Scientist: The target is a LamG-like jellyroll fold domain-containing protein from a Poribacteria bacterium.

Target sequence: MILWQHVFNPNYVGRGRIFMLNSKYVGYYIILSFLMICGYSISVHAQDKHTVLLYTFETGKGDTVKDHSGKGNDGKLMGTNWGAGKFRTGLEFAGNAKREFIEIPDSDTLDLVDGLTIEMWIYLNTPSTAGGTGATKESTYKFGPRSDSKVLHRMVTTEKAWGAAVVISNAELPLNTWVHIAGTYDSKSGDGIIYIDGKEDNKGTIGGKIVPNNDVLWIGRGAGPFLDGKIDEVRISNIARSRKEINQLMNLGIEGALSVTPKDKLASTWGNIKIRFIQ

Starting minibinder: MAGELSEEEIRELYKEYLRKGGGILKNYSPDSPKYQAIQAIEEFLDNYPAPSDIQDEEAFKEFLEHLEEFLKR

Computed backbone of the complex, before any changes:
Amino acid sequence: MILWQHVFNPNYVGRGRIFMLNSKYVGYYIILSFLMICGYSISVHAQDKHTVLLYTFETGKGDTVKDHSGKGNDGKLMGTNWGAGKFRTGLEFAGNAKREFIEIPDSDTLDLVDGLTIEMWIYLNTPSTAGGTGATKESTYKFGPRSDSKVLHRMVTTEKAWGAAVVISNAELPLNTWVHIAGTYDSKSGDGIIYIDGKEDNKGTIGGKIVPNNDVLWIGRGAGPFLDGKIDEVRISNIARSRKEINQLMNLGIEGALSVTPKDKLASTWGNIKIRFIQ
Amino acid sequence: MAGELSEEEIRELYKEYLRKGGGILKNYSPDSPKYQAIQAIEEFLDNYPAPSDIQDEEAFKEFLEHLEEFLKR
Repeated sequence: MILWQHVFNPNYVGRGRIFMLNSKYVGYYIILSFLMICGYSISVHAQDKHTVLLYTFETGKGDTVKDHSGKGNDGKLMGTNWGAGKFRTGLEFAGNAKREFIEIPDSDTLDLVDGLTIEMWIYLNTPSTAGGTGATKESTYKFGPRSDSKVLHRMVTTEKAWGAAVVISNAELPLNTWVHIAGTYDSKSGDGIIYIDGKEDNKGTIGGKIVPNNDVLWIGRGAGPFLDGKIDEVRISNIARSRKEINQLMNLGIEGALSVTPKDKLASTWGNIKIRFIQ
Repeated sequence: MAGELSEEEIRELYKEYLRKGGGILKNYSPDSPKYQAIQAIEEFLDNYPAPSDIQDEEAFKEFLEHLEEFLKR
């Protein structure tokens, strides 16, 4: 206490000498602030307690699509082919002639009652002959392109039946290029929102809670139609994610967001910083 | 095969689909006329504006035209 009194003496505070003597510590505060901002931004977005399905497609072989959410929602490939994705590896779908899709068994984690987000990178080879070829859990929720290349966002809620619980995009998706699509629903607001390339495209009021069921989840098909195109980077969440959260993952990619285990790296970085400041 | 259904049977399937969605397929044999009709309903509603009212007679008449073309395939 006595050894450092002249450094913290009130007489020095009013003269700006503490400001000049602290130039060494200003460098540490700048480094700390940058690390916190970078670490916080990295740690929030690809995998959290709200993520129920997370497909990178980077396995690149076999008939199983690995779920990185930790919820056990692995998919089975029904005739699809591994190919080039938006980020390294993705899946290719050859339309109604080949009838290719991913099948995910039902689980309680796919009961998206209070809200949802479905997001993916998608590439359309040709206009579909029918719609709903993104993600489909029959009689509860569906999100993806339709035959006019608009995006269909449809569900069943406690307030609206399948035919009435719908939002359709204003824009048509481009052909022969990668585009990011996301659909959100929040039972608290009752709003369904479609995002295209991270920008809100359309919004509709549906209302109520999503009604779950025990059907399988499909990716790359509806009940009748099959995608002619490519998919990469699928995330499904049990909340309505913000535009900011959607843009952060869209821009980083799932593997970019996961390339550093944020907990382990942040803990190591914080440990080193704490030792310096405590000492 | 779905052409074997009466218009009233088709109308009741159409209304049921508007309420419950395509999951009703599991209630019918894949070989049945009703299963085929439900597939036609899904295709129609995925490609055309959904009716704001389940009782929309104009939308149902448009669906019947779609069903006729669907059955030619």

Every structure and every effect on binding here comes from computation rather than experiment.

Do the binder swaps E42->R and N47->F together strengthen or weaken the complex?

Colleague: They are predicted to weaken it. Both sit in helix 3, where one reverses a charge and the other replaces an amide with an aromatic ring. Neither design has a reliable pose, so contacts cannot explain the result. The starting design remains the parent, the best so far, on which the next variant is built.

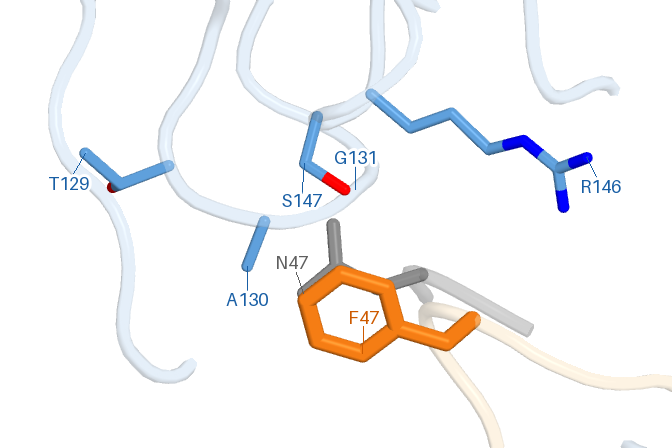
N47->F near target T129, A130, G131, R146 and S147, with the old side chain gray, the new one orange and target residues blue. In every panel, a dashed line is a polar contact in that particular model; the description keeps to bonds found in a majority of the models.

Scientist: Might the R19->E variant bind more poorly?

Colleague: No, it is expected to bind better. The binder now takes a defined pose, with E19 in helix 1 just brushing target A161 and W162. The charge reversal may help, though such light contact hardly explains the gain. E19 is carried forward.

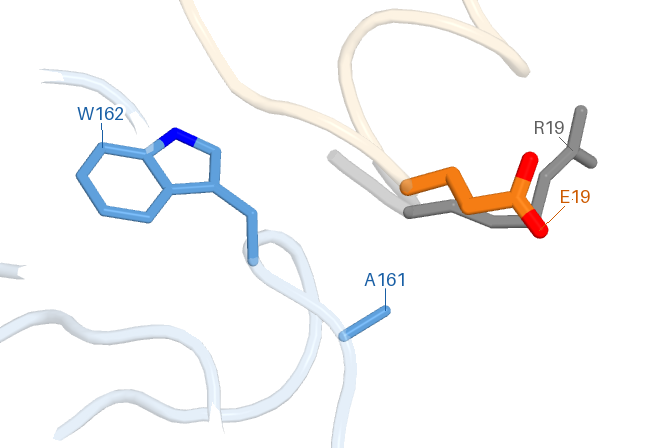
R19->E beside target A161 and W162.

Scientist: Does S52->I make a better or a worse binder?

Colleague: A far better one, by prediction. Loop residue S52 has no lasting target contact, whereas I52 forms backbone-to-backbone hydrogen bonds with target G163 and A164. Binder L18 gains a similar bond to target W162, and binder L45 settles against target R154 and G163. Since I52 bonds through its backbone, its hydrophobic side chain may act indirectly, by shaping the loop. This becomes the parent.

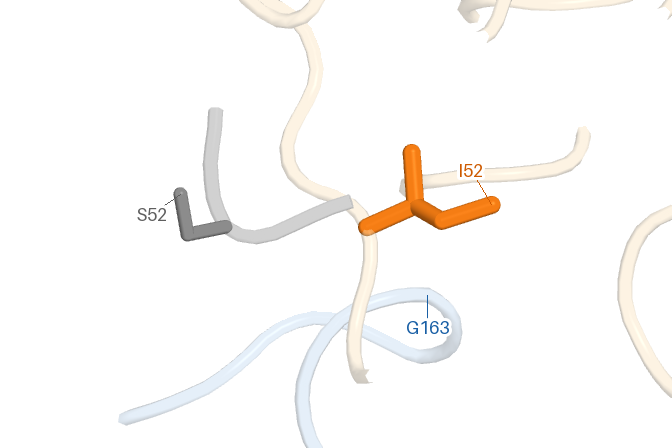
S52->I near target G163, with the earlier binder laid onto the new pose.

Scientist: How does D46->Y fare against the parent?

Colleague: Far worse in the predictions, with no reliable pose. In helix 3, D46 forms salt bridges with target K142 and R154, hydrogen-bonds to the G131 backbone, and rests against A130, G131 and L152. Its own backbone bonds to target R146. Tyrosine removes the charge and adds bulk, probably a poor match for this snug, positive site.

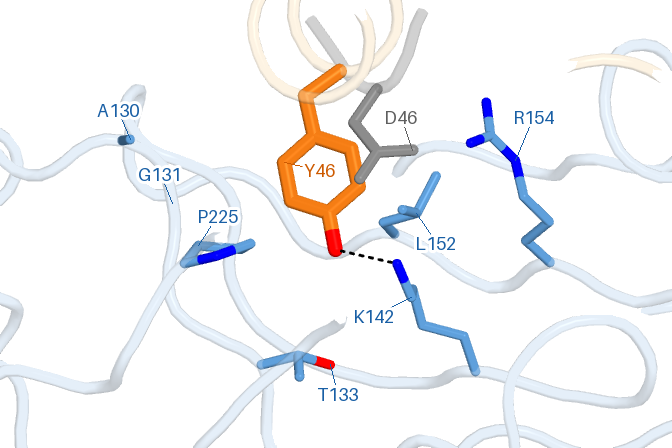
D46->Y among target A130, G131, K142, L152 and R154.

Scientist: Would a variant with Q39->L and L45->V outcompete the parent?

Colleague: Yes, it is predicted to. Both swaps are in helix 3. Q39 grazes target G224, and L39 grazes A223 as well. V45 only skims target R154, giving up leucine's backbone bond to it and its packing against R154 and G163. Elsewhere, binder Y17 gains a hydrogen bond to target W162 and the binder G22 backbone gains one to target S139, so the binder may seat differently. Neither swap can take sole credit, and both are kept.

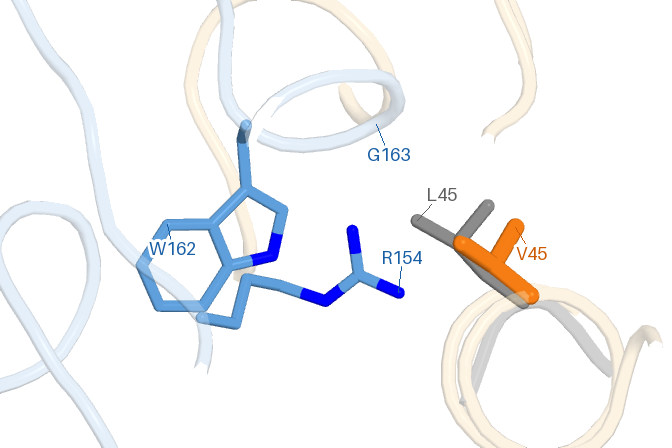
L45->V near target R154, W162 and G163.

Scientist: Does V45->W strengthen or weaken the complex?

Colleague: It greatly weakens the modelled complex. Tryptophan makes more contact than valine, lying against target R154 and G163 and hydrogen-bonding to the G163 backbone. But binder I52 loses its backbone bonds to target G163 and A164. The large ring may win its own contacts by displacing the neighboring interface. V45 stays.

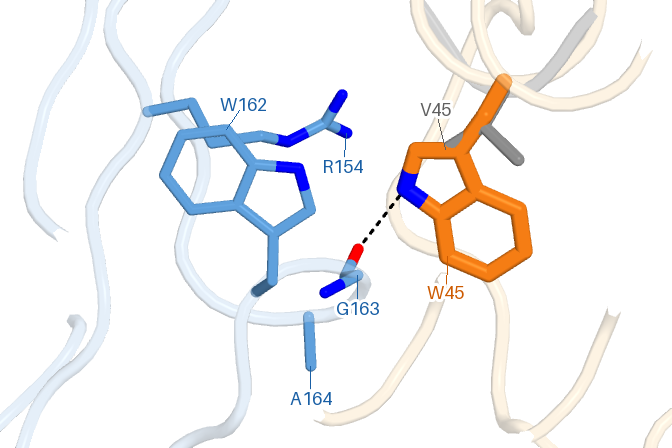
V45->W beside target R154, W162, G163 and A164.

Scientist: Might Y17->W be expected to bind more poorly?

Colleague: Yes, much poorer binding is expected. Y17, in helix 1, both leans on target W162 and hydrogen-bonds to it, while tryptophan keeps only the packing. Binder G22 also loses its bond to target S139, and binder E42 and P51 lose packing against target A130 and A164, respectively. Tyrosine's size and hydroxyl may both matter.

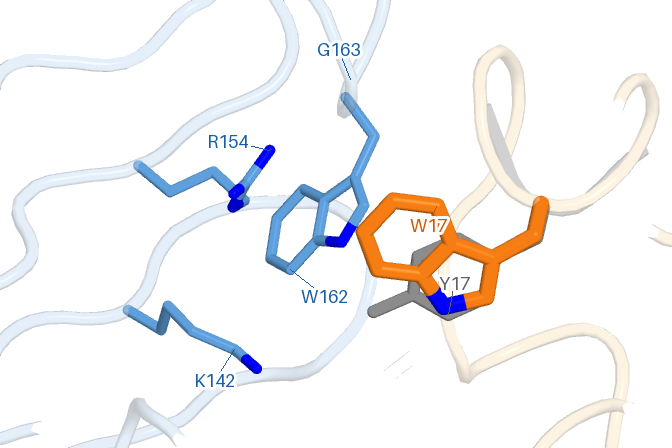
Y17->W near target K142, R154, W162 and G163.

Scientist: Do Y48->W and I52->L make the binder better or worse?

Colleague: Neither; predicted binding stays comparable. Loop position 48 keeps its backbone hydrogen bond to target R146, which needs no particular ring. L52 keeps the backbone bond to target G163 but not to A164, while binder D46 gains packing against target G131. These conservative swaps seem tolerated together, and the parent is unchanged.

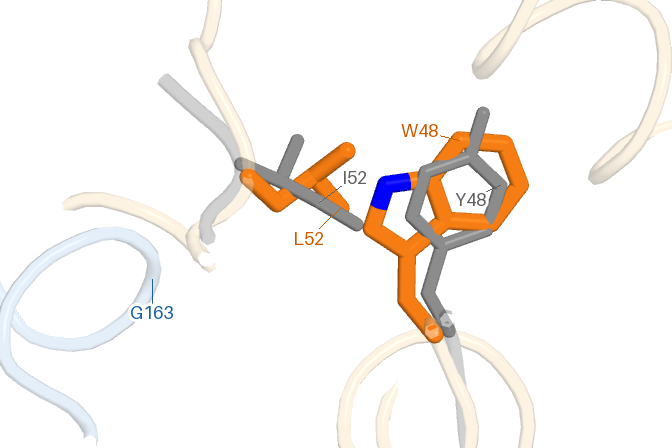
I52->L and Y48->W, shown with target G163.

Scientist: How does G22->K compare with the parent?

Colleague: It is predicted to fare far worse. G22, in helix 2, hydrogen-bonds through its backbone to target E138 and S139, while the lysine variant cannot be placed reliably. A positive charge near E138 might look attractive, but that close approach probably depends on glycine's lack of a side chain.

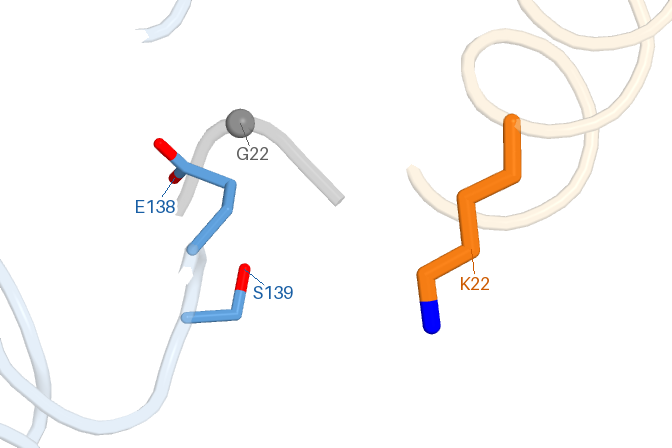
G22->K near target E138 and S139, with the variant laid onto the parent's pose.

Scientist: Would L25->I outcompete the parent?

Colleague: Plausibly not; they look evenly matched in the predictions. L25, in helix 2, only brushes target A223, and isoleucine makes no persistent contact. Binder E19 gains a backbone bond to target W162 as binder I52 loses one to target A164. Position 25 seems peripheral, and L25 stays.

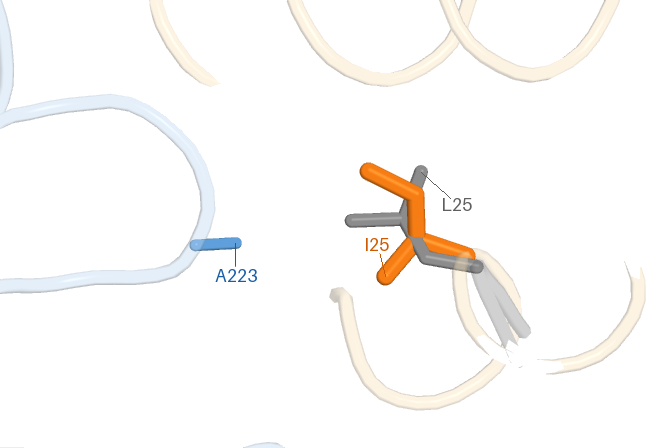
L25->I beside target A223.

Scientist: Does G21->H strengthen or weaken the complex?

Colleague: It weakens the computed binding. Loop residue G21 lightly touches target E138, S139 and W162, whereas histidine lies against target V156 and V211. Binder G22 and G23 lose their respective backbone bonds to target E138 and S139, and G23 bonds to target D215 instead. Making room for the ring apparently shifts this glycine-rich stretch.

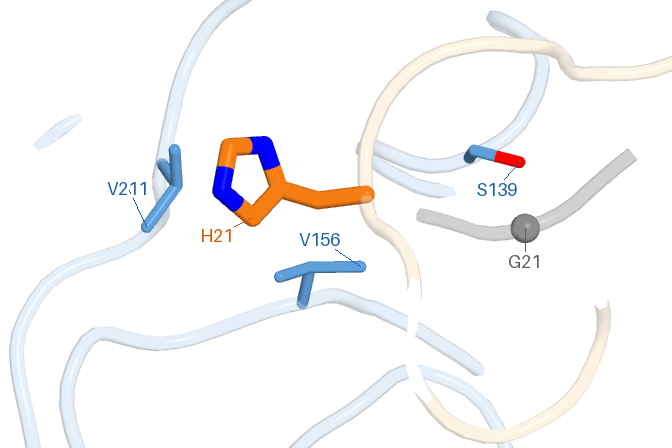
G21->H with target S139, V156 and V211, the earlier binder laid onto the new pose.

Scientist: Might N47->V with I52->M bind more poorly?

Colleague: Yes, poorer binding is expected. N47 hydrogen-bonds to the backbones of target T129 and S147 and to the S147 side chain. Valine has no polar group to do this and merely grazes target R146 and S147. M52 just reaches target A164, without isoleucine's backbone bonds, and binder Y48 loses its bond to target R146. Either swap, or both, could be responsible.

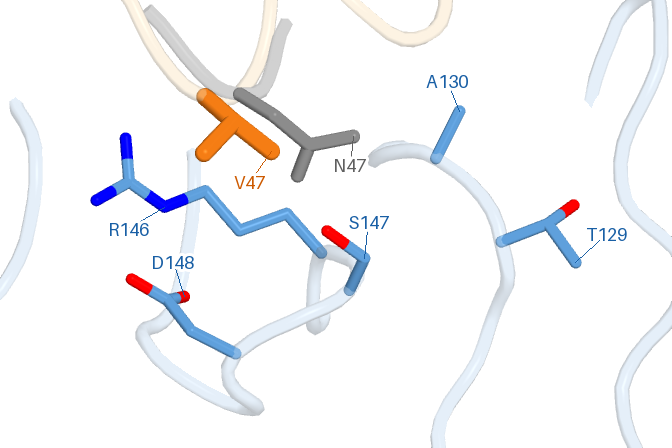
N47->V near target T129, A130, R146, S147 and D148.

Scientist: Does I52->V give a better or a worse binder?

Colleague: Neither; modelled binding is comparable, although V52 has no lasting target contact. The backbone bonds to target G163 and A164 therefore seem dispensable here, and contacts alone do not explain isoleucine's advantage over serine. An aliphatic side chain may be what suits this loop. The parent keeps I52.

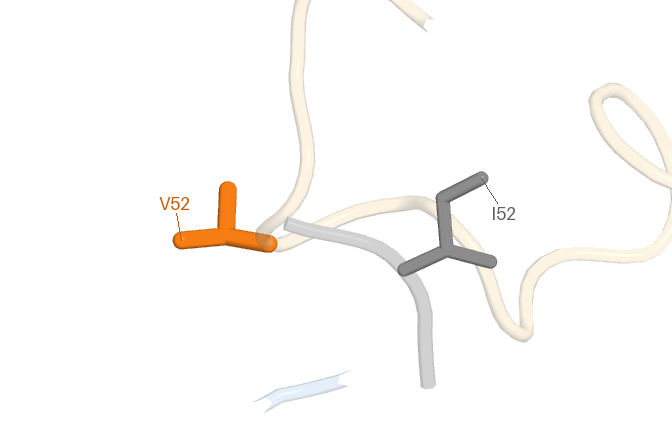
I52->V, with the earlier binder laid onto the new pose and no target residue close enough to draw.

Scientist: How does Y17->L fare against the parent?

Colleague: Far worse, by prediction. Leucine hardly reaches target W162 and cannot supply tyrosine's hydrogen bond. Binder E42 also loses its packing against target A130 and its bond to the G224 backbone, and new packing elsewhere does not compensate. Taken with Y17->W, this suggests that being hydrophobic or aromatic is not enough here.

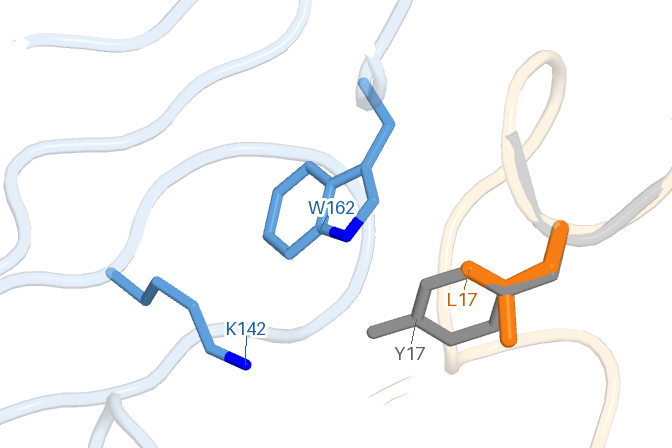
Y17->L beside target K142 and W162.

Scientist: Would G23->P with P51->D outcompete the parent?

Colleague: No, it is predicted to lose by a wide margin. In helix 2, P23 presses against target E138 and S139 but lacks glycine's backbone bond to S139, perhaps because proline is rigid and has no amide hydrogen. In the loop, P51 rests on target A164 and V166, a nonpolar patch, while charged D51 only brushes A164. Both changes look costly, but their effects cannot be separated.

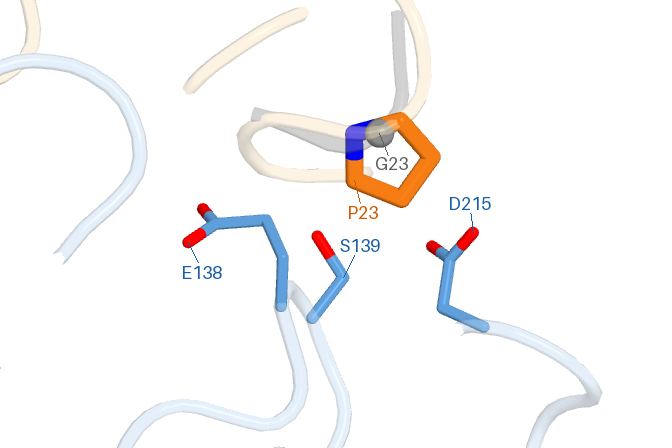
G23->P near target E138, S139 and D215.

Scientist: Does D46->F strengthen or weaken the complex?

Colleague: It sharply weakens predicted binding and leaves no dependable pose. Like tyrosine, phenylalanine cannot replace aspartate's salt bridges to target K142 and R154. Both rings remove charge and add bulk at once, so either effect could lie behind the loss.

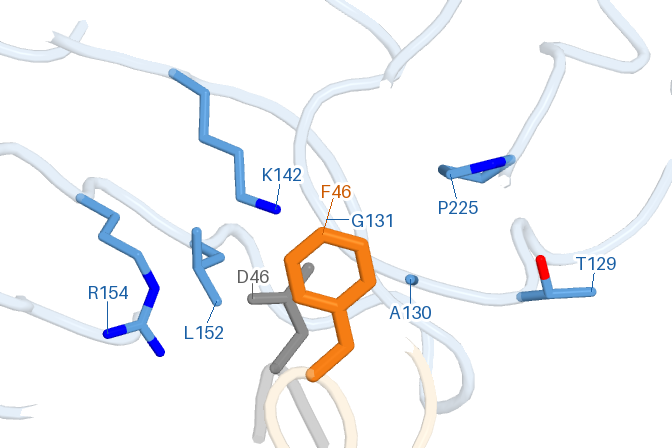
D46->F among target A130, G131, K142, L152 and R154, with the variant laid onto the parent's pose.

Scientist: Might N47->E be expected to bind more poorly?

Colleague: Yes, far poorer binding is expected. Glutamate loses asparagine's hydrogen bonds to target T129 and S147 and only skims R146 and S147. Binder Y48 loses its bond to target R146, and binder P51 its packing against target A164 and V166. Glutamate is longer and, like valine, has no side-chain donor, which suggests that this site prefers a short amide.

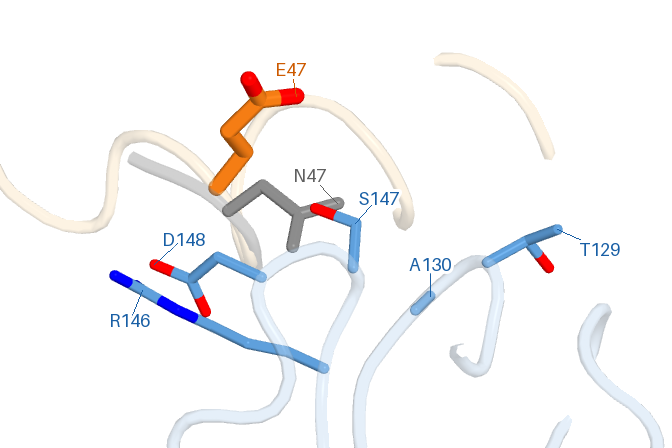
N47->E near target T129, A130, R146, S147 and D148.

Scientist: Which design is best overall?

Colleague: The parent carrying R19->E, Q39->L, L45->V and S52->I, which is predicted to bind far better than the start.

Final sequence: MAGELSEEEIRELYKEYLEKGGGILKNYSPDSPKYQAILAIEEFVDNYPAPIDIQDEEAFKEFLEHLEEFLKR

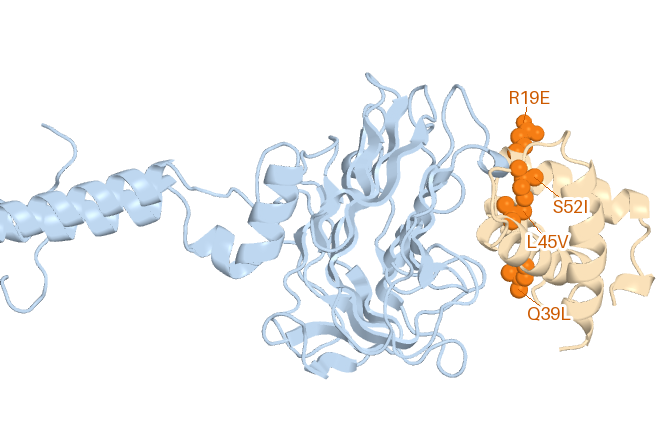
The final complex, with the target pale blue, the binder pale orange and side chains that differ from the start as orange spheres.

Scientist: What does this target want from a binder?

Colleague: The predictions favor a polar face on helix 3. A small, acidic D46 pairs with target K142 and R154, and the N47 amide bonds to target T129 and S147. Binder E42 also bridges to target K142 and bonds to the A223 and G224 backbones, though it lies near the like-charged target E138 and no variant tests it alone. In helix 1, tyrosine is preferred at 17 for packing and hydrogen bonding with target W162.

Much of the rest runs through the binder's backbone: L18 to target W162 and G163, K20, G22 and G23 to the target's E138 and S139 loop, and Y48 to target R146. Glycines at 21 to 23 appear to allow that close approach, and binder K26 adds a salt bridge to target D215. The favored design also has proline at 51 against target A164 and V166, an aliphatic residue at 52, and glutamate rather than arginine at 19.

The predictions argue against aromatic rings at 46, tryptophan at 45, bulk in the glycine stretch, and replacements that give up the hydrogen bonds of Y17 or N47. Extra packing at one position is a poor trade when it unsettles the contacts around it.